# Side-chain preferences of a nanobody designed against a Streptomyces anti-sigma factor antagonist

The target was an anti-sigma factor antagonist from Streptomyces. Its site comprised helical surfaces and adjoining loops, with a mixture of hydrophobic and polar side chains.

Target sequence: MDGEMAVRQEHGALVVAATGPLDIDNVAPLGETLQKAAEDGVARVVVDLSAVTFADSSTVNVLIQAHDALGPALRLAAPSAVLARLFTLTGLDTVLPLYESVAEALDAEPPAPLGAEDGEREG

Starting nanobody (VHH) sequence: QLQLVESGGGLVQAGGSLRLSCTASGSADLMGWFRQGPGKEREFVAVILLEAGSTYYVDSVKGRFTISRDNAKNTLYLQMNSLKSEDTAVYYCAAVVIVYRKLYEYWGKGTRVTVSS

This is the structural model for those sequences.
């Protein structure tokens, strides 16, 4: 199925892997899964984009809605160059951490302000 | 090939308002505004997803800026209220057109906004 999606748990995080080209006709299950994760209060959700060959504004809209619902819990992993560019042009890369791999997304701390390694840790 | 022409920039006192316009020569899948302040990298300001009508803003402008469009005129607007000195920048209109699973991006030449104290 184009737009096929697999869901698994890994290291206490929910990993949602999408496949193939995504468009208005097949993106809804991704959106529904992310909204359900928000309703369930899931603390880390990683969208694995490694098998996504194309996306359009319908996918961006789903991810914006998921960001509104999940906030810092939502992470994006392994986007192709085309997807990464689309995320830059829509500003998603300014609010959602993009990781080169699912493993990096799973192991990452929540994003810190630029310069955080110089001692910003009380909060 | 899409052409974008911005207008509406100028000098304004802090607390004031400006409205930017961007006229496109054709349709796009999404349109948005970016800005580049002195000595800074270009940053995202706002986007409208033209099919869904959804809008999204960088946090620093939420509640003060409003993106909108007039489909009949292929014109994108950015209403900027309660302007602050940190809003001083060249504002760029951007558009993305998606054809045959390829992403084509287009940029205007920018319009300057200066917010004086």
């Amino acid at each position: 199925m184009d737009g096929e999606m697999a869901v698994r748990q890994e290291h206490g995080a929910l990993v949602v892997a999408a496949t193939g080209p995504l468009d208005i006709d097949n993106v809804a299950p991704l959106g529904e899964t992310l909204q359900k994760a928000a309703e369930d209060g899931v603390a880390r959700v990683v969208v694995d984009l490694s098998a996504v060959t194309f996306a359009d504004s319908s996918t961006v809209n789903v991810l914006i809605q998921a960001h509104d619902a999940l906030g810092p819990a939502l992470r994006l992993a392994a986007p192709s160059a085309v997807l990464a560019r689309l995320f830059t042009l829509t500003g998603l890369d300014t609010v959602l951490p993009l990781y080169e791999s699912v493993a990096e997304a799973l192991d990452a701390e929540p994003p810190a302000p630029l310069g955080a390694e110089d001692g910003e840790r009380e909060g | 090939q899409l052409q974008l022409v911005e207008s509406g920039g100028g000098l304004v006192q802090a607390g004031g308002s400006l409205r930017l316009s961007c006229t496109a020569s054709g349709s796009a899948d999404l349109m948005g505004w970016f800005r580049q302040g002195p000595g800074k990298e270009r940053e995202f300001v706002a986007v409208i997803l033209l099919e869904a009508g959804s809008t999204y803003y960088v946090d620093s402008v939420k509640g003060r800026f409003t993106i909108s469009r007039d489909n009949a005129k292929n014109t994108l607007y950015l209403q900027m209220n309660s302007l602050k000195s940190e809003d001083t920048a060249v504002y760029y209109c951007a558009a993305v057109v998606i054809v045959y699973r390829k992403l084509y991006e287009y940029w205007g030449k920018g319009t300057r906004v200066t917010v004086s104290s």

All structures and binding outcomes described here were computed, and none was measured. Residues are numbered sequentially along each chain, without an antibody numbering scheme. Each mutant was compared with the baseline, meaning the best design up to that point.

## The CDR3 loop and the CDR2 region

The first edit was Arg101 to Val, in the binder's CDR3 loop, where arginine lay against target Pro21 and Phe54. With this edit, the binder was predicted to bind the target less avidly. Valine kept the Phe54 contact but lost Pro21, probably for lack of reach, and binder Leu49 exchanged target Val60 for Ser57. The baseline was unchanged.

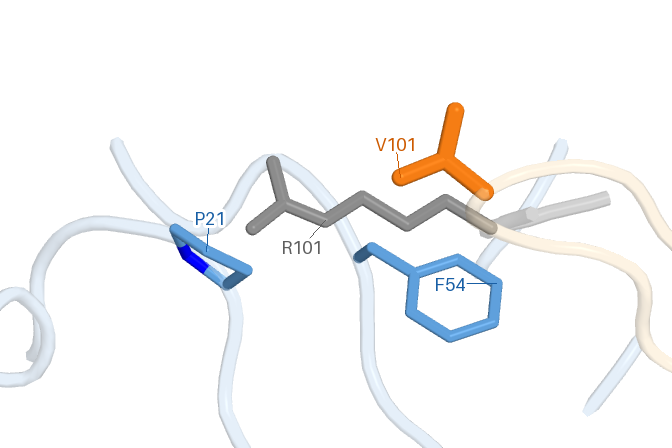
Binder Arg101 (gray) to Val (orange), with target Pro21 and Phe54 in blue. In every panel, a dashed line is a polar contact in that particular model; some don't hold up in repeat predictions, and the text doesn't count them.

Binder Tyr56, which touched target Ile64, His67 and Val95, was changed to Arg. After this edit, the binder was predicted to bind much as before. Arginine lost His67 but formed hydrogen bonds to target Thr94 and the backbone of Thr90 and Gly91. These may have offset the loss of the ring, and tyrosine was retained.

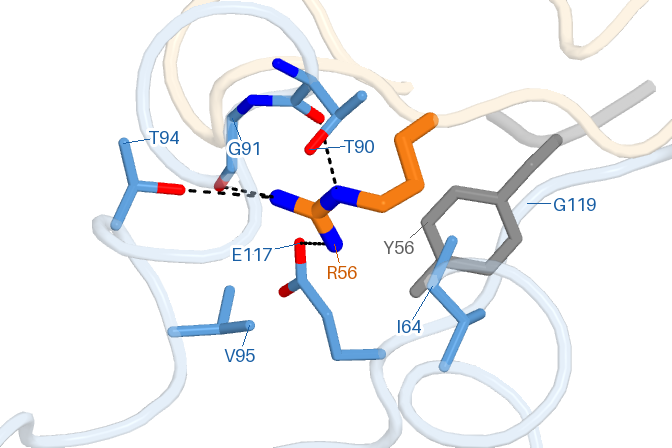
Binder Tyr56 to Arg, with target Ile64, Thr90, Gly91, Thr94 and Val95.

The edit Leu103 to Met replaced a binder side chain resting on target Leu86. According to the structural model, it left binding essentially unaffected. Methionine reached target Arg85 and Leu89 as well as Leu86, but its greater flexibility may have cancelled any benefit. Leucine stayed.

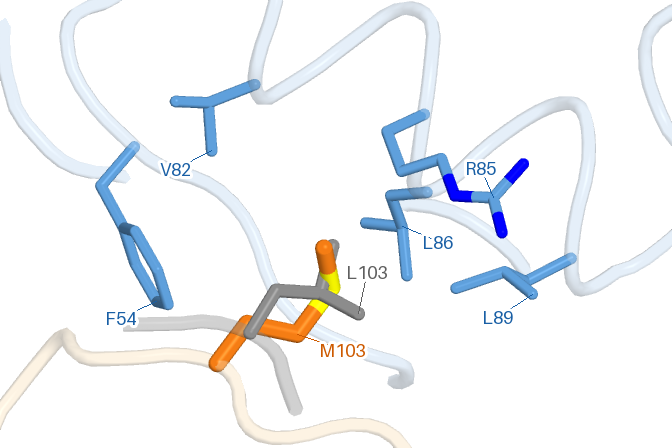
Binder Leu103 to Met, with target Arg85, Leu86 and Leu89.

Binder Glu51, which only grazed target Ser57, was changed to Arg. With the charge reversed, predicted binding was about the same. Arginine made no lasting contact with the target, suggesting that this position contributed little with either charge. The edit was not kept.

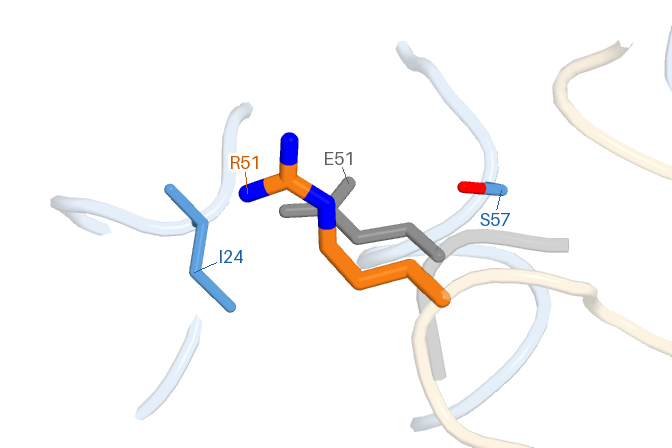
Binder Glu51 to Arg, with target Ile24 and Ser57.

The next mutant carried Leu103 to Ser, again at the contact with target Leu86. After this edit, the binder was expected to bind more loosely. Serine lost Leu86 and merely brushed target Phe54, apparently giving up a hydrophobic contact without replacing it. The baseline kept leucine.

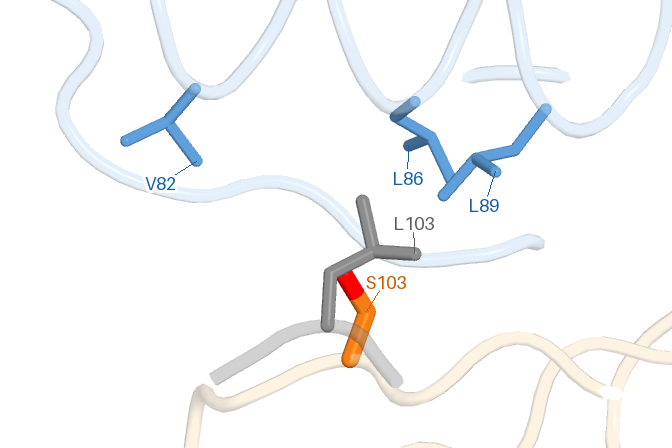
Binder Leu103 to Ser, with target Val82, Leu86 and Leu89.

## Around target Asn61 and Pro21

Binder Ser54, which formed a hydrogen bond with target Asn61, was changed to Thr. According to the structural model, this edit increased binding, and the mutant became the baseline. Threonine made the same hydrogen bond, so the contacts did not explain the gain. Its branched side chain may have held the hydroxyl more steadily in place.

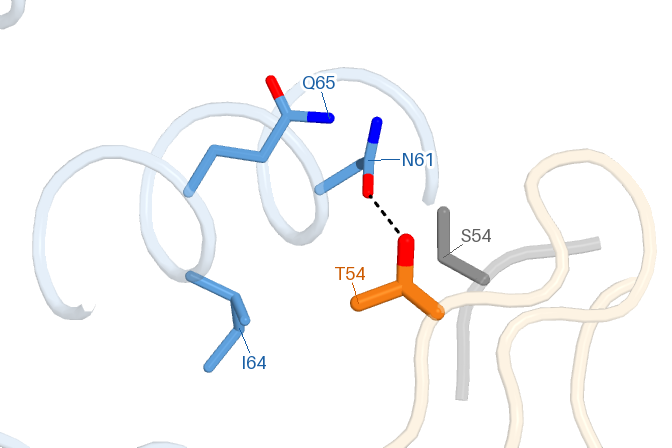
Binder Ser54 to Thr, with target Asn61, Ile64 and Gln65.

The edit Arg101 to Tyr replaced the binder residue spanning target Pro21 and Phe54. With tyrosine, the modelled binder held the target about as well as before. The ring preserved both contacts, which suggested that reach mattered more here than positive charge. Arginine was retained.

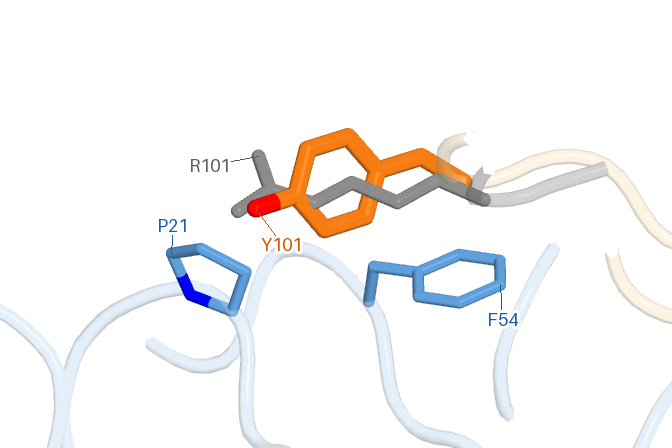
Binder Arg101 to Tyr, with target Pro21 and Phe54.

Binder Leu49, seated against target Val60 and Asn61, was changed to Tyr. After this edit, the binder was predicted to bind far more loosely. Tyrosine touched target Ser57, Val60, Ile64 and Thr90 but no longer Asn61. Despite its wider reach, the ring may have crowded the interface or buried its hydroxyl without a partner. Leucine stayed.

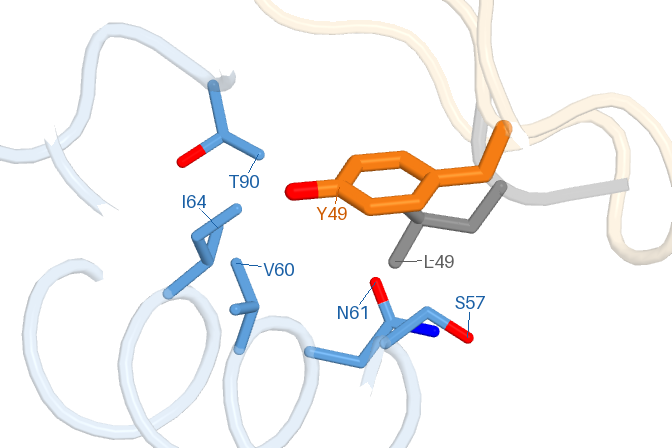
Binder Leu49 to Tyr, with target Ser57, Val60, Asn61, Ile64 and Thr90.

The next mutant carried Ala52 to Phe, at a binder position in only marginal contact with target Asn61. According to the structural model, the edit strengthened binding, and it was carried forward alongside Thr54. The ring lay across target Ile24, Ser57, Ser58 and Asn61, probably covering surface that a methyl group could not reach.

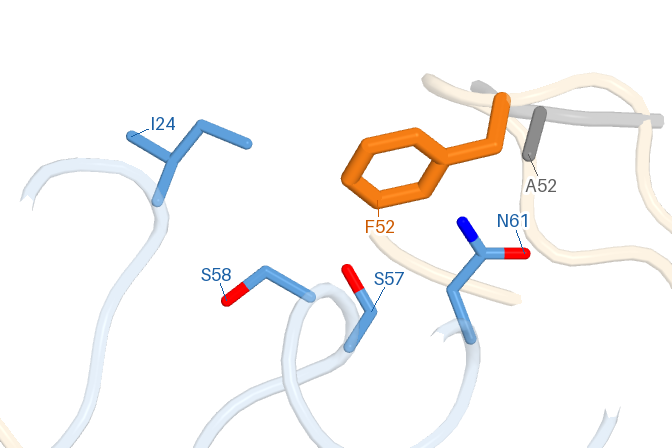
Binder Ala52 to Phe, with target Ile24, Ser57, Ser58 and Asn61.

Binder Arg101, still against target Pro21 and Phe54, was changed to Ile. With this edit, the binder was expected to bind less avidly, and arginine remained. Like valine, isoleucine touched only Phe54. Both residues that reached Pro21 fared better than these shorter, branched ones, so hydrophobicity alone seemed insufficient.

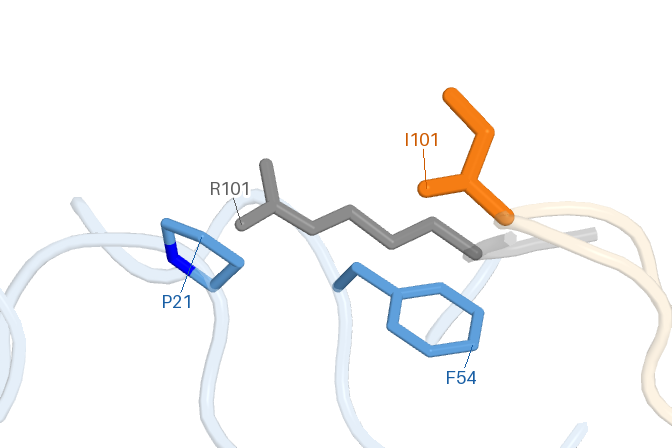
Binder Arg101 to Ile, with target Pro21 and Phe54.

The edit Phe52 to Ser replaced the binder ring lying on target Ile24, Ser57, Ser58 and Asn61. After it, the binder was predicted to bind more loosely, so phenylalanine was kept. Serine, like alanine, only skimmed Asn61, supporting the inference that the ring's broad coverage was useful.

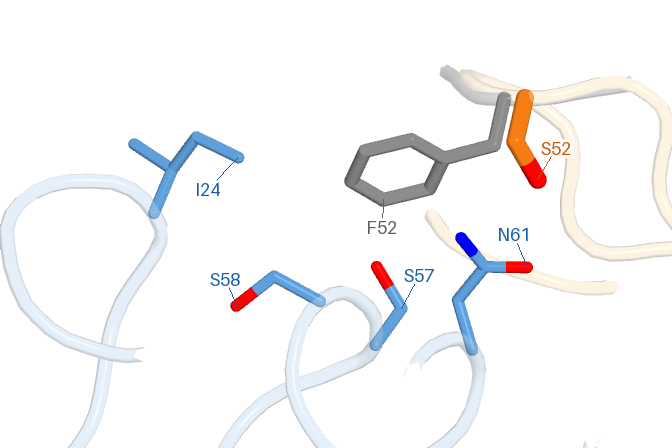
Binder Phe52 to Ser, with target Ile24, Ser57, Ser58 and Asn61.

## The helix bearing target Arg85

Binder Glu105, which formed a salt bridge with target Arg85 and touched Leu89, was changed to Ala. According to the structural model, binding was largely unaffected, and the edit was not kept. Alanine retained Leu89 but lost the salt bridge. Elsewhere, binder Tyr56 gained contact with target Val60 and hydrogen bonds to Thr90. Either the bridge contributed little or these gains compensated for it.

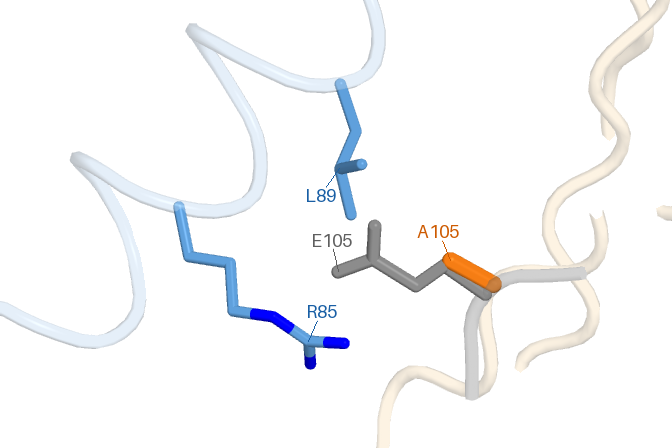
Binder Glu105 to Ala, with target Arg85 and Leu89.

Binder Leu103 was then changed to Asp. In this baseline, leucine touched target Phe54, Arg85 and Leu86, and its backbone formed a hydrogen bond with Arg85. With aspartate, predicted binding was much as before. The hydrophobic contacts gave way to a salt bridge with Arg85, the backbone bond persisted, and binder Tyr56 again gained its links to target Val60 and Thr90. Such compensation could explain why aspartate was tolerated where serine was not. Leucine was retained.

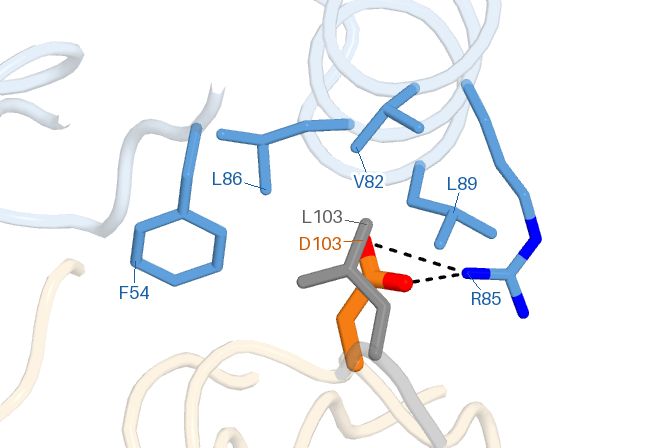
Binder Leu103 to Asp, with target Phe54, Arg85 and Leu86.

## The surface from target Asn61 to Thr90

The edit Thr54 to Leu altered the binder's hydrogen-bond partner for target Asn61. After it, the binder was predicted to bind more loosely. Leucine touched target Asn61 and Ile64 but could not form that bond, a plausible cause of the decline. Binder Leu103 also lost its backbone bond to target Arg85. Threonine stayed.

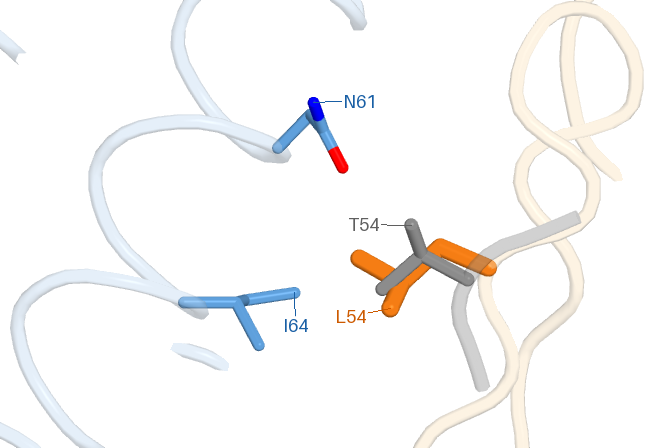
Binder Thr54 to Leu, with target Asn61 and Ile64.

Binder Thr54, bonded to target Asn61, was next changed to Tyr. According to the structural model, this edit greatly decreased binding, and it was set aside. Tyrosine touched target Ile64 and formed a hydrogen bond with Asp68 instead of Asn61. Binder Leu103 lost both its contact with target Phe54 and its backbone bond to Arg85, suggesting that the bulky ring disturbed the wider fit.

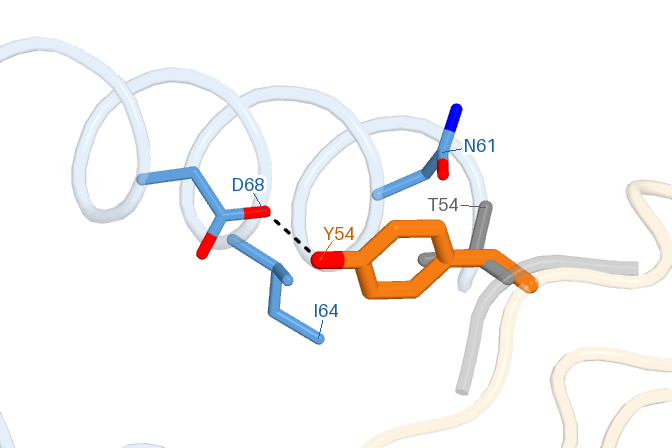
Binder Thr54 to Tyr, with target Asn61, Ile64 and Asp68.

Binder Leu30, in the CDR1 region and in contact with target Thr90, was changed to Phe. With this edit, the binder was expected to bind more avidly, and the mutant became the baseline. Phenylalanine kept Thr90 and added target Ser57, Val60 and Leu86, probably filling space between the helices. Binder Thr54 also gained target Ile64, while binder Tyr56 gained target Val60 and a hydrogen bond to the Thr90 backbone.

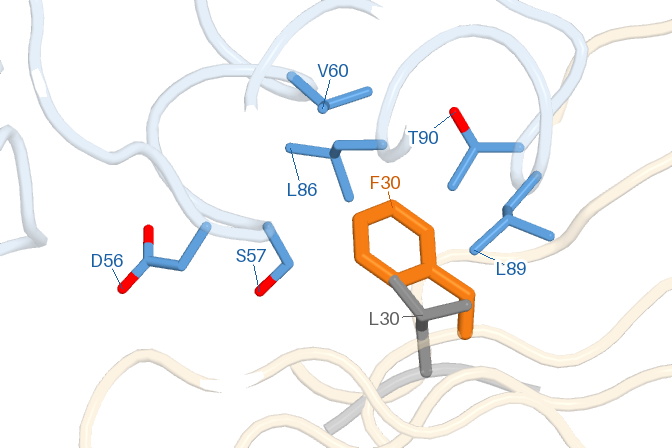
Binder Leu30 to Phe, with target Ser57, Val60, Leu86 and Thr90.

## The interface as a whole

The best design combined Ser54 to Thr, Ala52 to Phe and Leu30 to Phe. It was predicted to bind far better than the starting nanobody, and its interface was modelled with confidence.

Final sequence: QLQLVESGGGLVQAGGSLRLSCTASGSADFMGWFRQGPGKEREFVAVILLEFGTTYYVDSVKGRFTISRDNAKNTLYLQMNSLKSEDTAVYYCAAVVIVYRKLYEYWGKGTRVTVSS

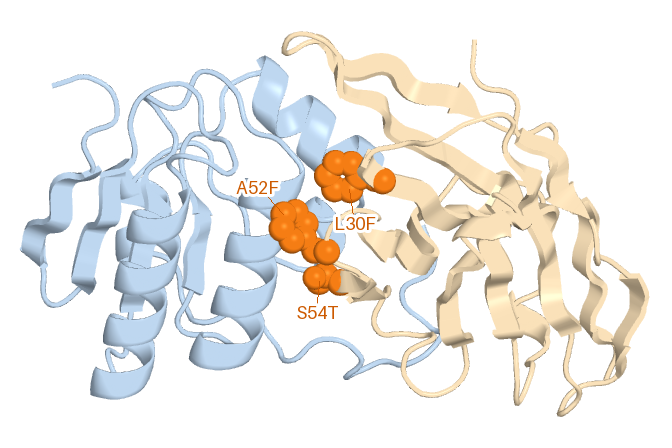
The final complex, with the target pale blue, the binder pale orange and side chains that differ from the start as orange spheres.

The predictions favored phenylalanine at binder position 30, spanning target Val60, Leu86 and Thr90, and at position 52, covering target Ile24, Ser57, Ser58 and Asn61. Beside target Asn61, they favored leucine at binder position 49 and a small hydrogen-bonding residue, preferably threonine, at 54. Binder Tyr56 contacted the target's Ile64 and Val95 patch, where arginine served about equally well. Binder Phe44, Val96 and Ile98 supplied further nonpolar contacts but were not varied.

In CDR3, the predictions favored a side chain at 101 long enough to reach both target Pro21 and Phe54, such as arginine or tyrosine. Binder position 103 accepted leucine, methionine or an aspartate paired with target Arg85, and the salt bridge from binder Glu105 appeared dispensable. The predictions disfavored small residues at binder position 52, valine or isoleucine at 101, serine at 103, leucine at 54 and, most strongly, tyrosine at 49 or 54.